The binder covered a patch of helices, strands and loops on an integrase core domain from Mycoplasmatota. Aromatic and aliphatic side chains lined the strands, while the adjoining loops offered charged residues and backbone groups available for hydrogen bonding.

Target sequence: MNIKKVHGLILTRYSVYRYMRLNQVQSIIRKKKFRWGARPHIKIPNLLKRDFTTERPNEKWSIDISYLFCKERILYLCAIKDMYDKSIVSYKISRFMSHDFVLNTVKMAISDVPQHQRLGLIIHSNQGAQFTSQVYSNLLKENNIKQSASFKGSCVDNSPIESWFSSLKSECAYLNDKMSESEMILKVEDYIKYYNEERLQKKIKELAPIQYRKQALSRFFI

Starting minibinder, 63 residues: MSEEEQDAANRGLTRALHKGLSPKSPAFKKAGEAFIRYILESMGLDYDQARDILLELRAEAYR

Predicted structure:
């Protein structure tokens, strides 16, 4: 079930066949690049280097975007996950992939976390263009947040949020027949609430993520 | 690009993926071009970055 990279090291026979069929689309797409001006692509270091361990909330957050295939259209889900308490700190669902979509997800996450509760916070992403833009980097810098990104194309640099997206899709979004956009939004919102507030996890002392987060915040940041 | 045009590109690509259209088909090529143009404009991406997003979407759709 981890066959999500077209150029990854592990491909099924079916994915290899589809990969070869995509070559013609790639050729057509490449012909169009001469019509658009290049945007600066800033270089972001990997501050985690596969060390996802944490000792407190708001030490390390993961951010990523996933795709939700509805009957009518593709929806985008941007989520931020705390690596300590496992909670989804913020998320947004949108019809549009835009800078504002990503920026607003971050702004929502930090609006509820005073700066003294997130000293030294690292937000870790992949090398997606959404996370390597100057606008995104400026937002993090202005809020005293350290920016980290995985190495491009690294298949061993697994993010906890990628694992969480897989759970969302298998347990909710794609459990049954394809949903309408409105059904998908409601189901995903309900799943995130259930996950945060009710889903007990052994790794966090048999508490739900938000329960563990509130308990830890009370202990570490009073 | 207007929000109506962005939504049309999204819906067009969604229909192409649901039908399992060949990458060689004129309809898939048209949907892919519209989607790439949308991503380039809305995110300020270069061509290779937009192509990577399209390939990611297609791989996810057939998972």
């Amino acid at each position: 079930m981890n066959i999500k990279k077209v150029h990854g090291l592990i491909l099924t026979r079916y994915s290899v066949y589809r990969y070869m069929r995509l070559n013609q689309v790639q050729s057509i797409i490449r012909k169009k690049k001469f019509r658009w001006g290049a945007r600066p692509h800033i270089k972001i270091p990997n501050l985690l280097k596969r060390d996802f361990t944490t000792e407190r909330p708001n030490e390390k957050w993961s951010i990523d975007i996933s795709y939700l295939f509805c009957k009518e259209r593709i929806l985008y889900l941007c989520a931020i996950k705390d690596m300590y308490d496992k909670s989804i700190v913020s998320y947004k669902i949108s019809r549009f992939m835009s800078h504002d979509f990503v920026l607003n997800t971050v702004k929502m996450a930090i609006s509820d976390v005073p700066q003294h509760q997130r000293l030294g916070l690292i937000i870790h992403s992949n090398q997606g263009a959404q996370f390597t833009s100057q606008v995104y980097s400026n937002l993090l810098k202005e809020n005293n947040i350290k920016q980290s990104a995985s190495f491009k194309g690294s298949c061993v640099d697994n993010s906890p949020i990628e694992s969480w997206f897989s759970s969302l899709k298998s347990e909710c979004a794609y459990l049954n027949d394809k949903m309408s956009e409105s059904e998908m939004i409601l189901k995903v919102e309900d799943y995130i609430k259930y996950y945060n507030e009710e889903r007990l996890q052994k790794k966090i002392k048999e508490l739900a993520p938000i329960q563990y987060r509130k308990q830890a915040l009370s202990r570490f940041f009073i | 690009m207007s929000e109506e045009e962005q939504d049309a590109a999204n819906r067009g690509l969604t229909r192409a993926l649901h039908k399992g259209l060949s990458p060689k088909s004129p309809a898939f090529k048209k949907a892919g071009e519209a989607f790439i143009r949308y991503i380039l404009e809305s995110m300020g991406l270069d061509y290779d970055q937009a192509r990577d997003i399209l390939l990611e979407l297609r791989a996810e759709a057939y998972r």

In the binder, helix 1 lay along target residues F69 to I74 and reached F96. Helix 2 met the target's M97 to H99, and helix 3 covered its Y67 and F69. All structures and binding effects here were computed, and none was measured. Each candidate carried one swap in the template, meaning the best binder up to that point.

## Candidate 1: R58L

R58, in binder helix 3, had no stable contact with the target. When leucine was introduced, the predicted verdict was severe impairment. The variant could not be placed reliably on the target. Interface contacts did not explain this, though the arginine may have supported the binder's own fold.

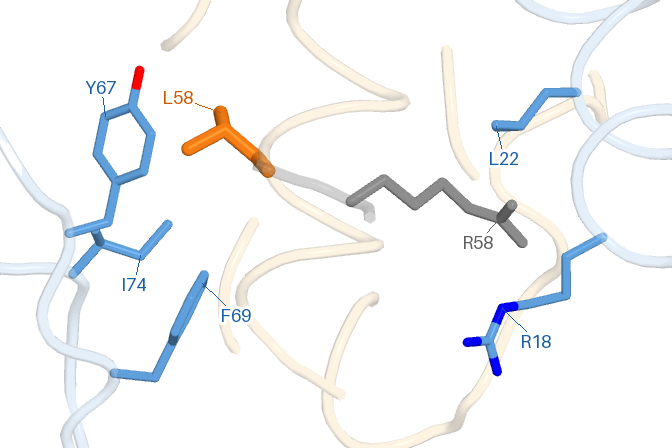
R58L laid onto the template's pose, with the old side chain gray, the new one orange and target residues including Y67, F69 and I74 blue. Here and below, any dashes link polar atoms that lie close in one sampled model; the discussion ignores those that don't recur across predictions.

## Candidate 2: N10W

N10, in binder helix 1, rested against target R73 and I74 and hydrogen-bonded to the backbone of I74 and R95. Tryptophan there was predicted to impair binding greatly. No trustworthy pose emerged, probably because a bulky indole could not reproduce the small amide's fit against the backbone.

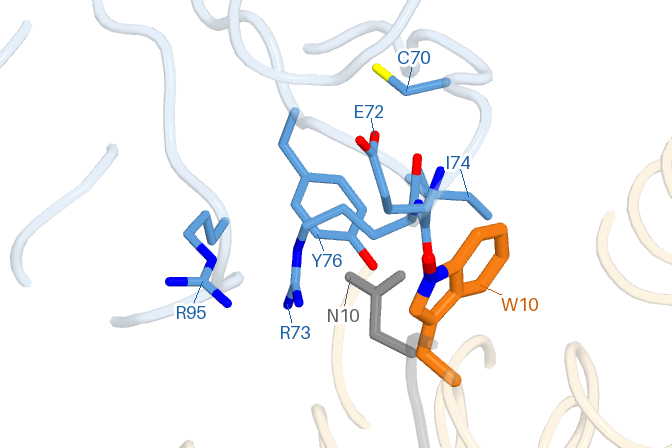
N10W among target residues including R73, I74, Y76 and R95.

## Candidate 3: G44S

G44, in the loop after binder helix 2, only grazed target R39. Under G44S, predicted affinity held about steady. The pose shifted and serine brushed target A38, R39 and H99, apparently too lightly to matter.

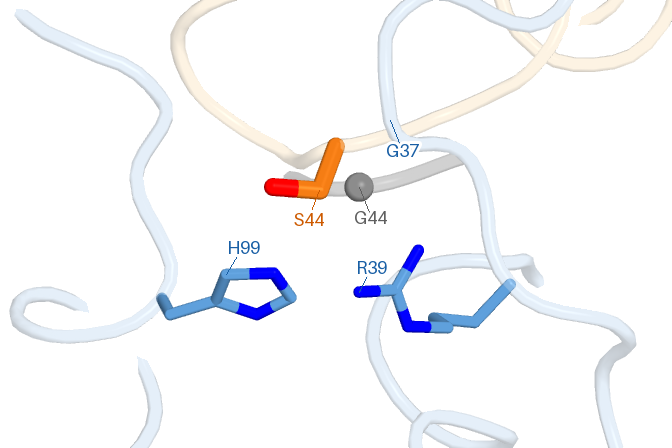
G44S with target G37, R39 and H99.

## Candidate 4: N10I

This swap put isoleucine in place of binder N10, the amide bonded to the target backbone at I74 and R95. It was predicted to be strongly affinity-reducing, and no dependable pose was found. Two hydrophobic replacements of different sizes had now fared alike, suggesting that the amide's hydrogen bonds mattered, beyond any question of bulk.

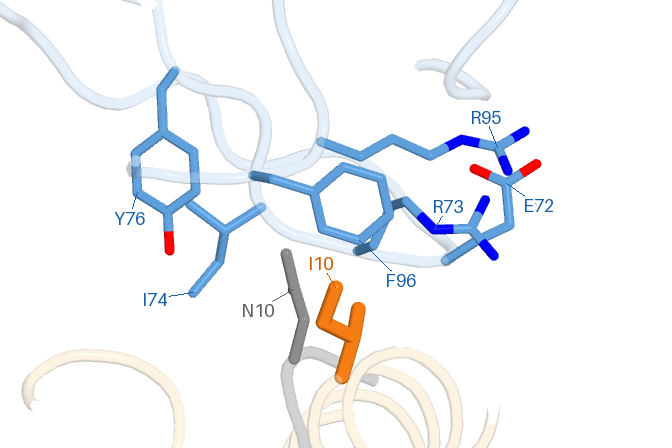
N10I laid onto the template's pose, near target R73, I74 and R95.

## Candidate 5: A61F

A61, in binder helix 3, touched target F69 with only a methyl group for a side chain. Compared with the template, A61F produced tighter predicted binding. Phenylalanine met the same partner in a shifted pose, and its ring probably buried more of that aromatic surface. A61F was carried forward.

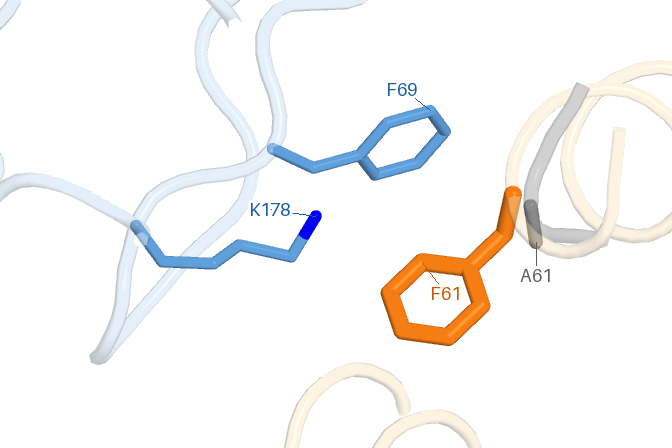
A61F with target F69 and K178.

## Candidate 6: L55M

L55, in binder helix 3, had no regular partner on the target. Computed against the template, L55M came out roughly flat. Methionine found no partner either. As the pose moved, binder M43 lost its backbone hydrogen bond to target H99 and binder E56 its packing against target Y67, at no evident net cost.

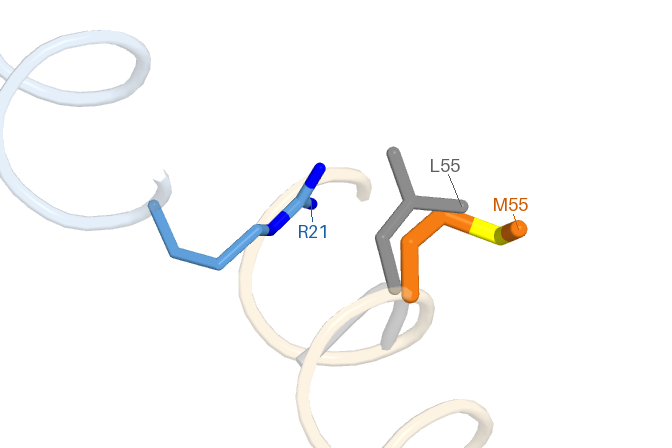
L55M near target R21, with the old binder laid onto the new pose.

## Candidate 7: R51Y

R51, also in binder helix 3, made no lasting target contact. With tyrosine introduced, the predicted verdict was essentially no change. The pose shifted but the ring stayed unengaged, suggesting that an aromatic group adds little without a surface to cover.

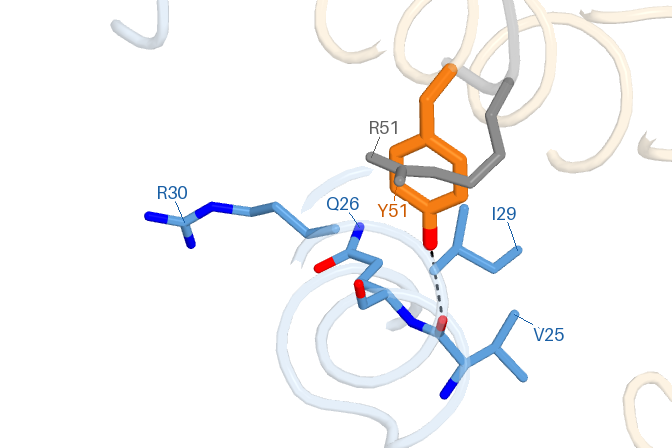
R51Y with target V25, Q26, I29 and R30.

## Candidate 8: R63L

The binder's terminal R63 had started near the like charge of target K169, but had no consistent contact in the current template. R63L was predicted to be a wash.

Leucine settled against target R21 and L22 in a shifted pose. Binder H18, E56 and E60 gained packing with target K71, I29 and L22 respectively, while the backbone bond from binder M43 to target H99 disappeared. The gains may have been too peripheral to help, or offset by that loss.

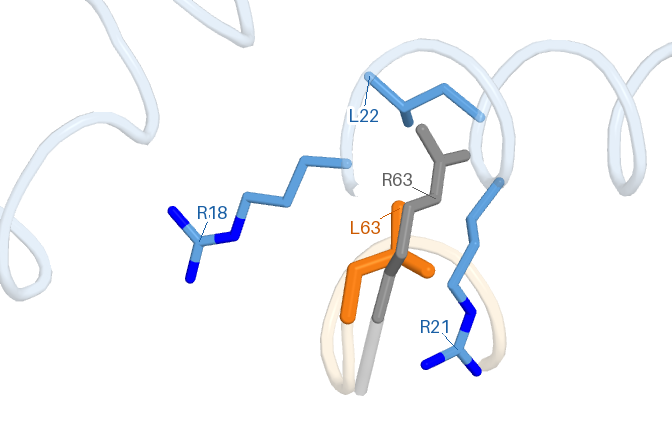
R63L near target R18, R21 and L22, with the old binder laid onto the new pose.

## Candidate 9: Y47K

Y47, early in binder helix 3, did not steadily touch the target. Under Y47K, predicted affinity fell sharply, and the binder's placement became uncertain. No lost target contact accounted for this. The ring may have helped hold the helices together, a job poorly suited to charged lysine.

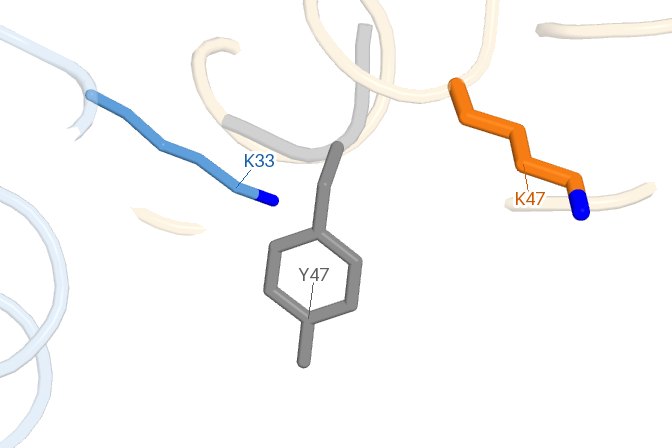
Y47K laid onto the template's pose, with target K33.

## Candidate 10: R51M

Here the binder's unengaged R51 became methionine, flexible but uncharged. The swap was predicted to be about affinity-neutral. Methionine also stayed clear of the target, and although the pose shifted to bring binder L40 against target W36, that contact evidently added little.

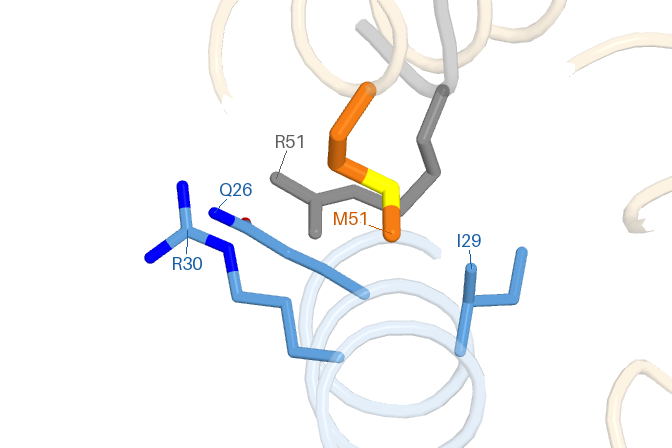
R51M with target Q26, I29 and R30.

## Candidate 11: R51V

Short, branched valine next replaced the same free arginine. Relative to the template, R51V produced nearly equivalent modelled binding. Valine made no stable target contact, and binder I39 slipped off target M97 as the pose moved. With aromatic, flexible and branched replacements all tolerated, position 51 seemed to contribute little.

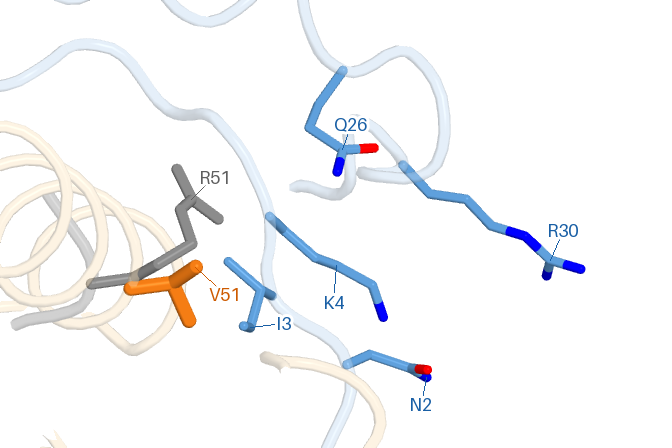
R51V with target N2, I3, K4, Q26 and R30.

## Candidate 12: E60R

E60, in binder helix 3, leaned on target F69 and formed a salt bridge with target K169. The computed outcome for E60R was strongly negative against the template, with no convincing pose. Reversing the charge probably turned attraction to the lysine into repulsion.

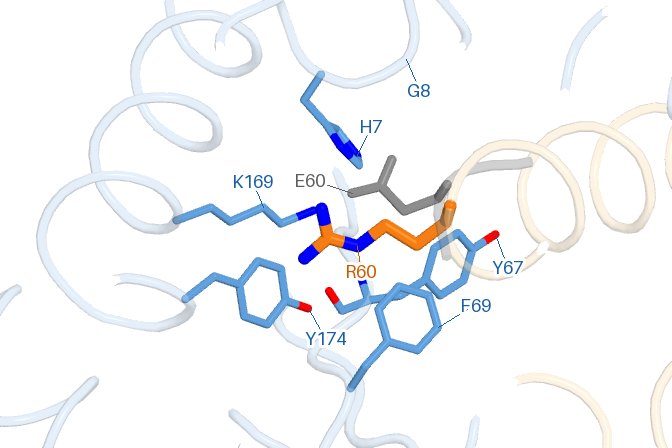
E60R laid onto the template's pose, near target Y67, F69 and K169.

## Candidate 13: P23A

P23 sat in the loop between binder helices 1 and 2, without a steady hold on the target. When alanine was introduced, the predicted verdict was a large impairment. Alanine made no stable contact either, yet the binder took a different pose. The effect was presumably indirect: proline restricts the backbone and may have kept the helices aligned.

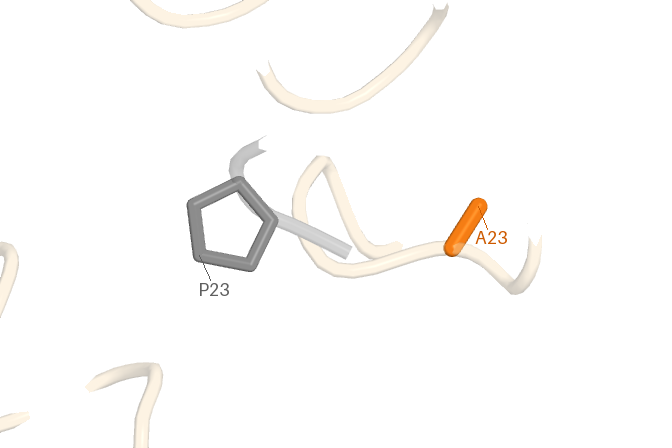
P23A with the old binder laid onto the new pose and no target residue near enough to draw.

## Candidate 14: L57V

L57, in binder helix 3, nestled against target Y67, F69 and I74. For L57V, the prediction was improvement. Valine kept Y67 and F69 but gave up I74, and in the shifted pose binder E60 gained packing against target Y67. The shorter side chain may have let the helix sit more snugly on the aromatic pair. L57V joined A61F in the template.

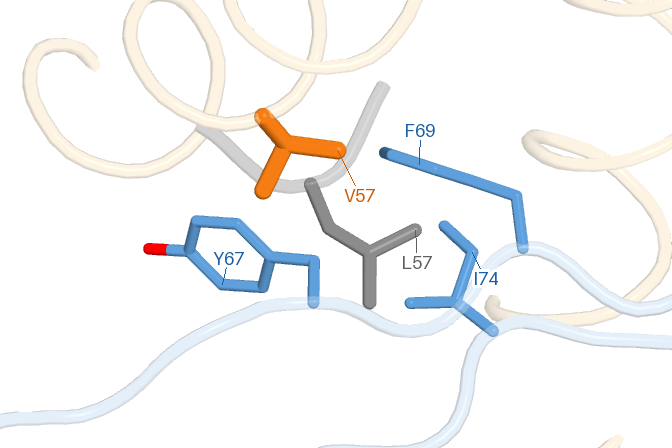
L57V with target Y67, F69 and I74.

## Candidate 15: T14D

T14, in binder helix 1, lay against target E72 and R73 and hydrogen-bonded to the backbone of I74. Under T14D, expected affinity dropped steeply, and no reliable pose remained. Aspartate lacks threonine's hydroxyl donor and methyl group, so it probably disrupted both bond and fit while bringing a negative charge near target E72.

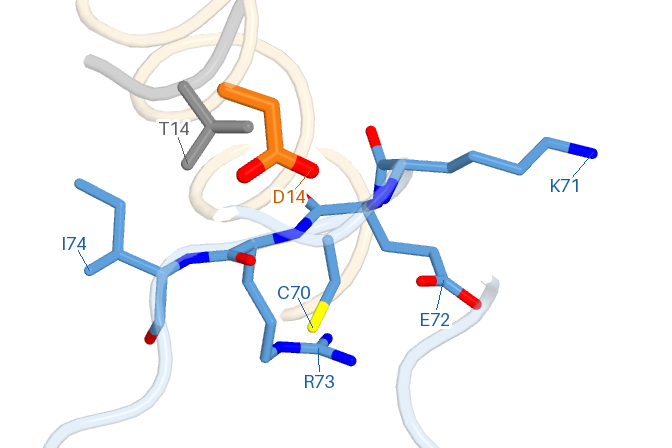
T14D laid onto the template's pose, beside target C70 through I74.

## Candidate 16: F35Y

F35, in binder helix 2, scarcely reached target Y76. F35Y was predicted to be affinity-enhancing. With a shift in pose, the new tyrosine hydrogen-bonded to Y76. Its hydroxyl apparently turned a marginal contact into a specific one while preserving the ring. F35Y entered the template.

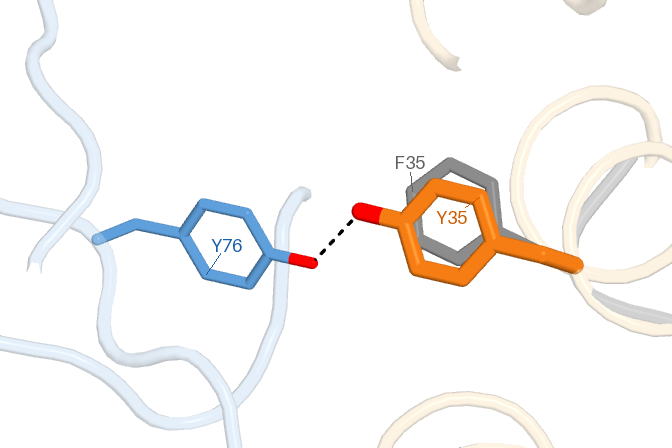
F35Y and target Y76, with the old binder laid onto the new pose.

## Candidate 17: G44D

In this template, binder loop residue G44 made a backbone hydrogen bond to target R39. By comparison, G44D produced about the same predicted binding. Aspartate formed a salt bridge with R39 instead, the pose shifted, and binder H18 lost its packing against target K178. Trading one polar contact for another may have gained little, particularly where water could compete.

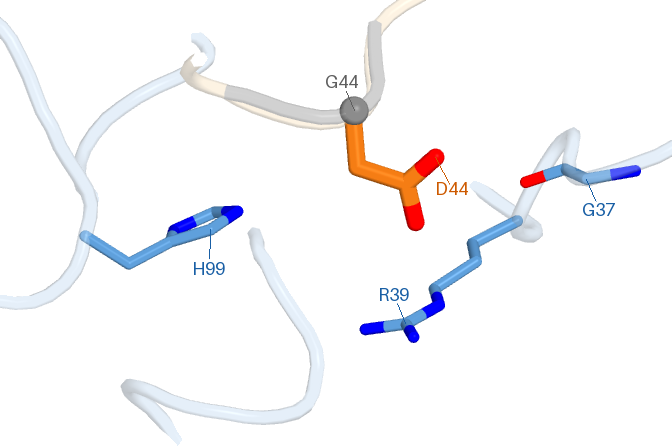
G44D near target G37, R39 and H99, with the old binder laid onto the new pose.

## Candidate 18: Y62D

Y62, at the end of binder helix 3, had no persistent target contact. Computed against the template, Y62D came out positive for binding. Aspartate did not engage the target either, but the pose shifted and binder L17 regained the contact with target F69 seen in the starting design. That may have contributed, though nothing at position 62 itself explained the gain. Y62D was kept.

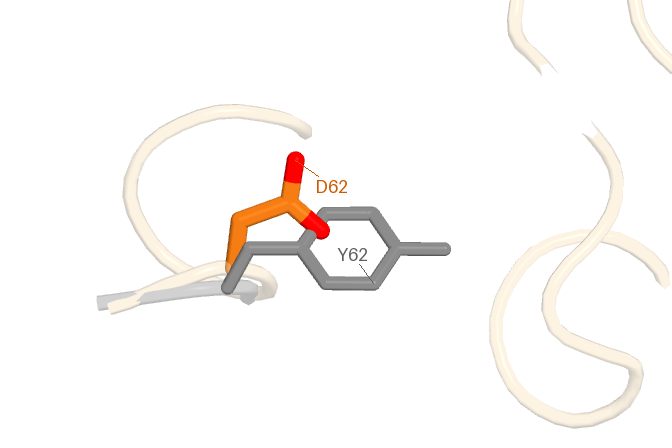
Y62D with the old binder laid onto the new pose and no target residue within drawing range.

## The best design and what the target wanted

The best design combined F35Y, L57V, A61F and Y62D. It was predicted to bind far better than the start, and its interface was modelled with confidence.

Final sequence: MSEEEQDAANRGLTRALHKGLSPKSPAFKKAGEAYIRYILESMGLDYDQARDILLEVRAEFDR

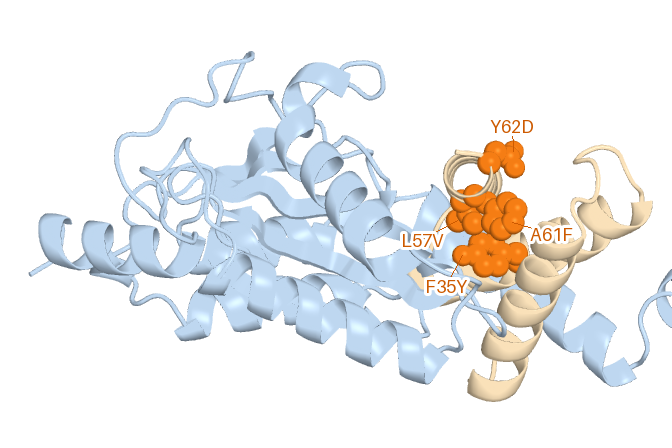
The final complex, with the target pale blue, the binder pale orange and side chains that differ from the start as orange spheres.

Along binder helix 1, the predictions favored small, neutral hydrogen-bonding side chains, N10 and T14, against the target backbone around I74. On helix 2 they favored tyrosine at 35, able to bond to target Y76. Binder Y38, I39, S42 and M43 gathered around target M97, and binder D7 paired with target R73, although these positions were never varied.

On helix 3, the predictions favored compact valine at 57 and aromatic phenylalanine at 61 over the target's Y67 and F69 patch, with acidic E60 facing target K169. Aspartate was preferred to tyrosine at 62, for unclear reasons.

The swaps to avoid, by these predictions, were hydrophobic residues at binder position 10, aspartate at 14 and a positive charge at 60. Binder P23, Y47 and R58 were also best left alone despite lacking steady target contacts. Swaps at 44, 51, 55 and 63 made little predicted difference, even when they added contacts.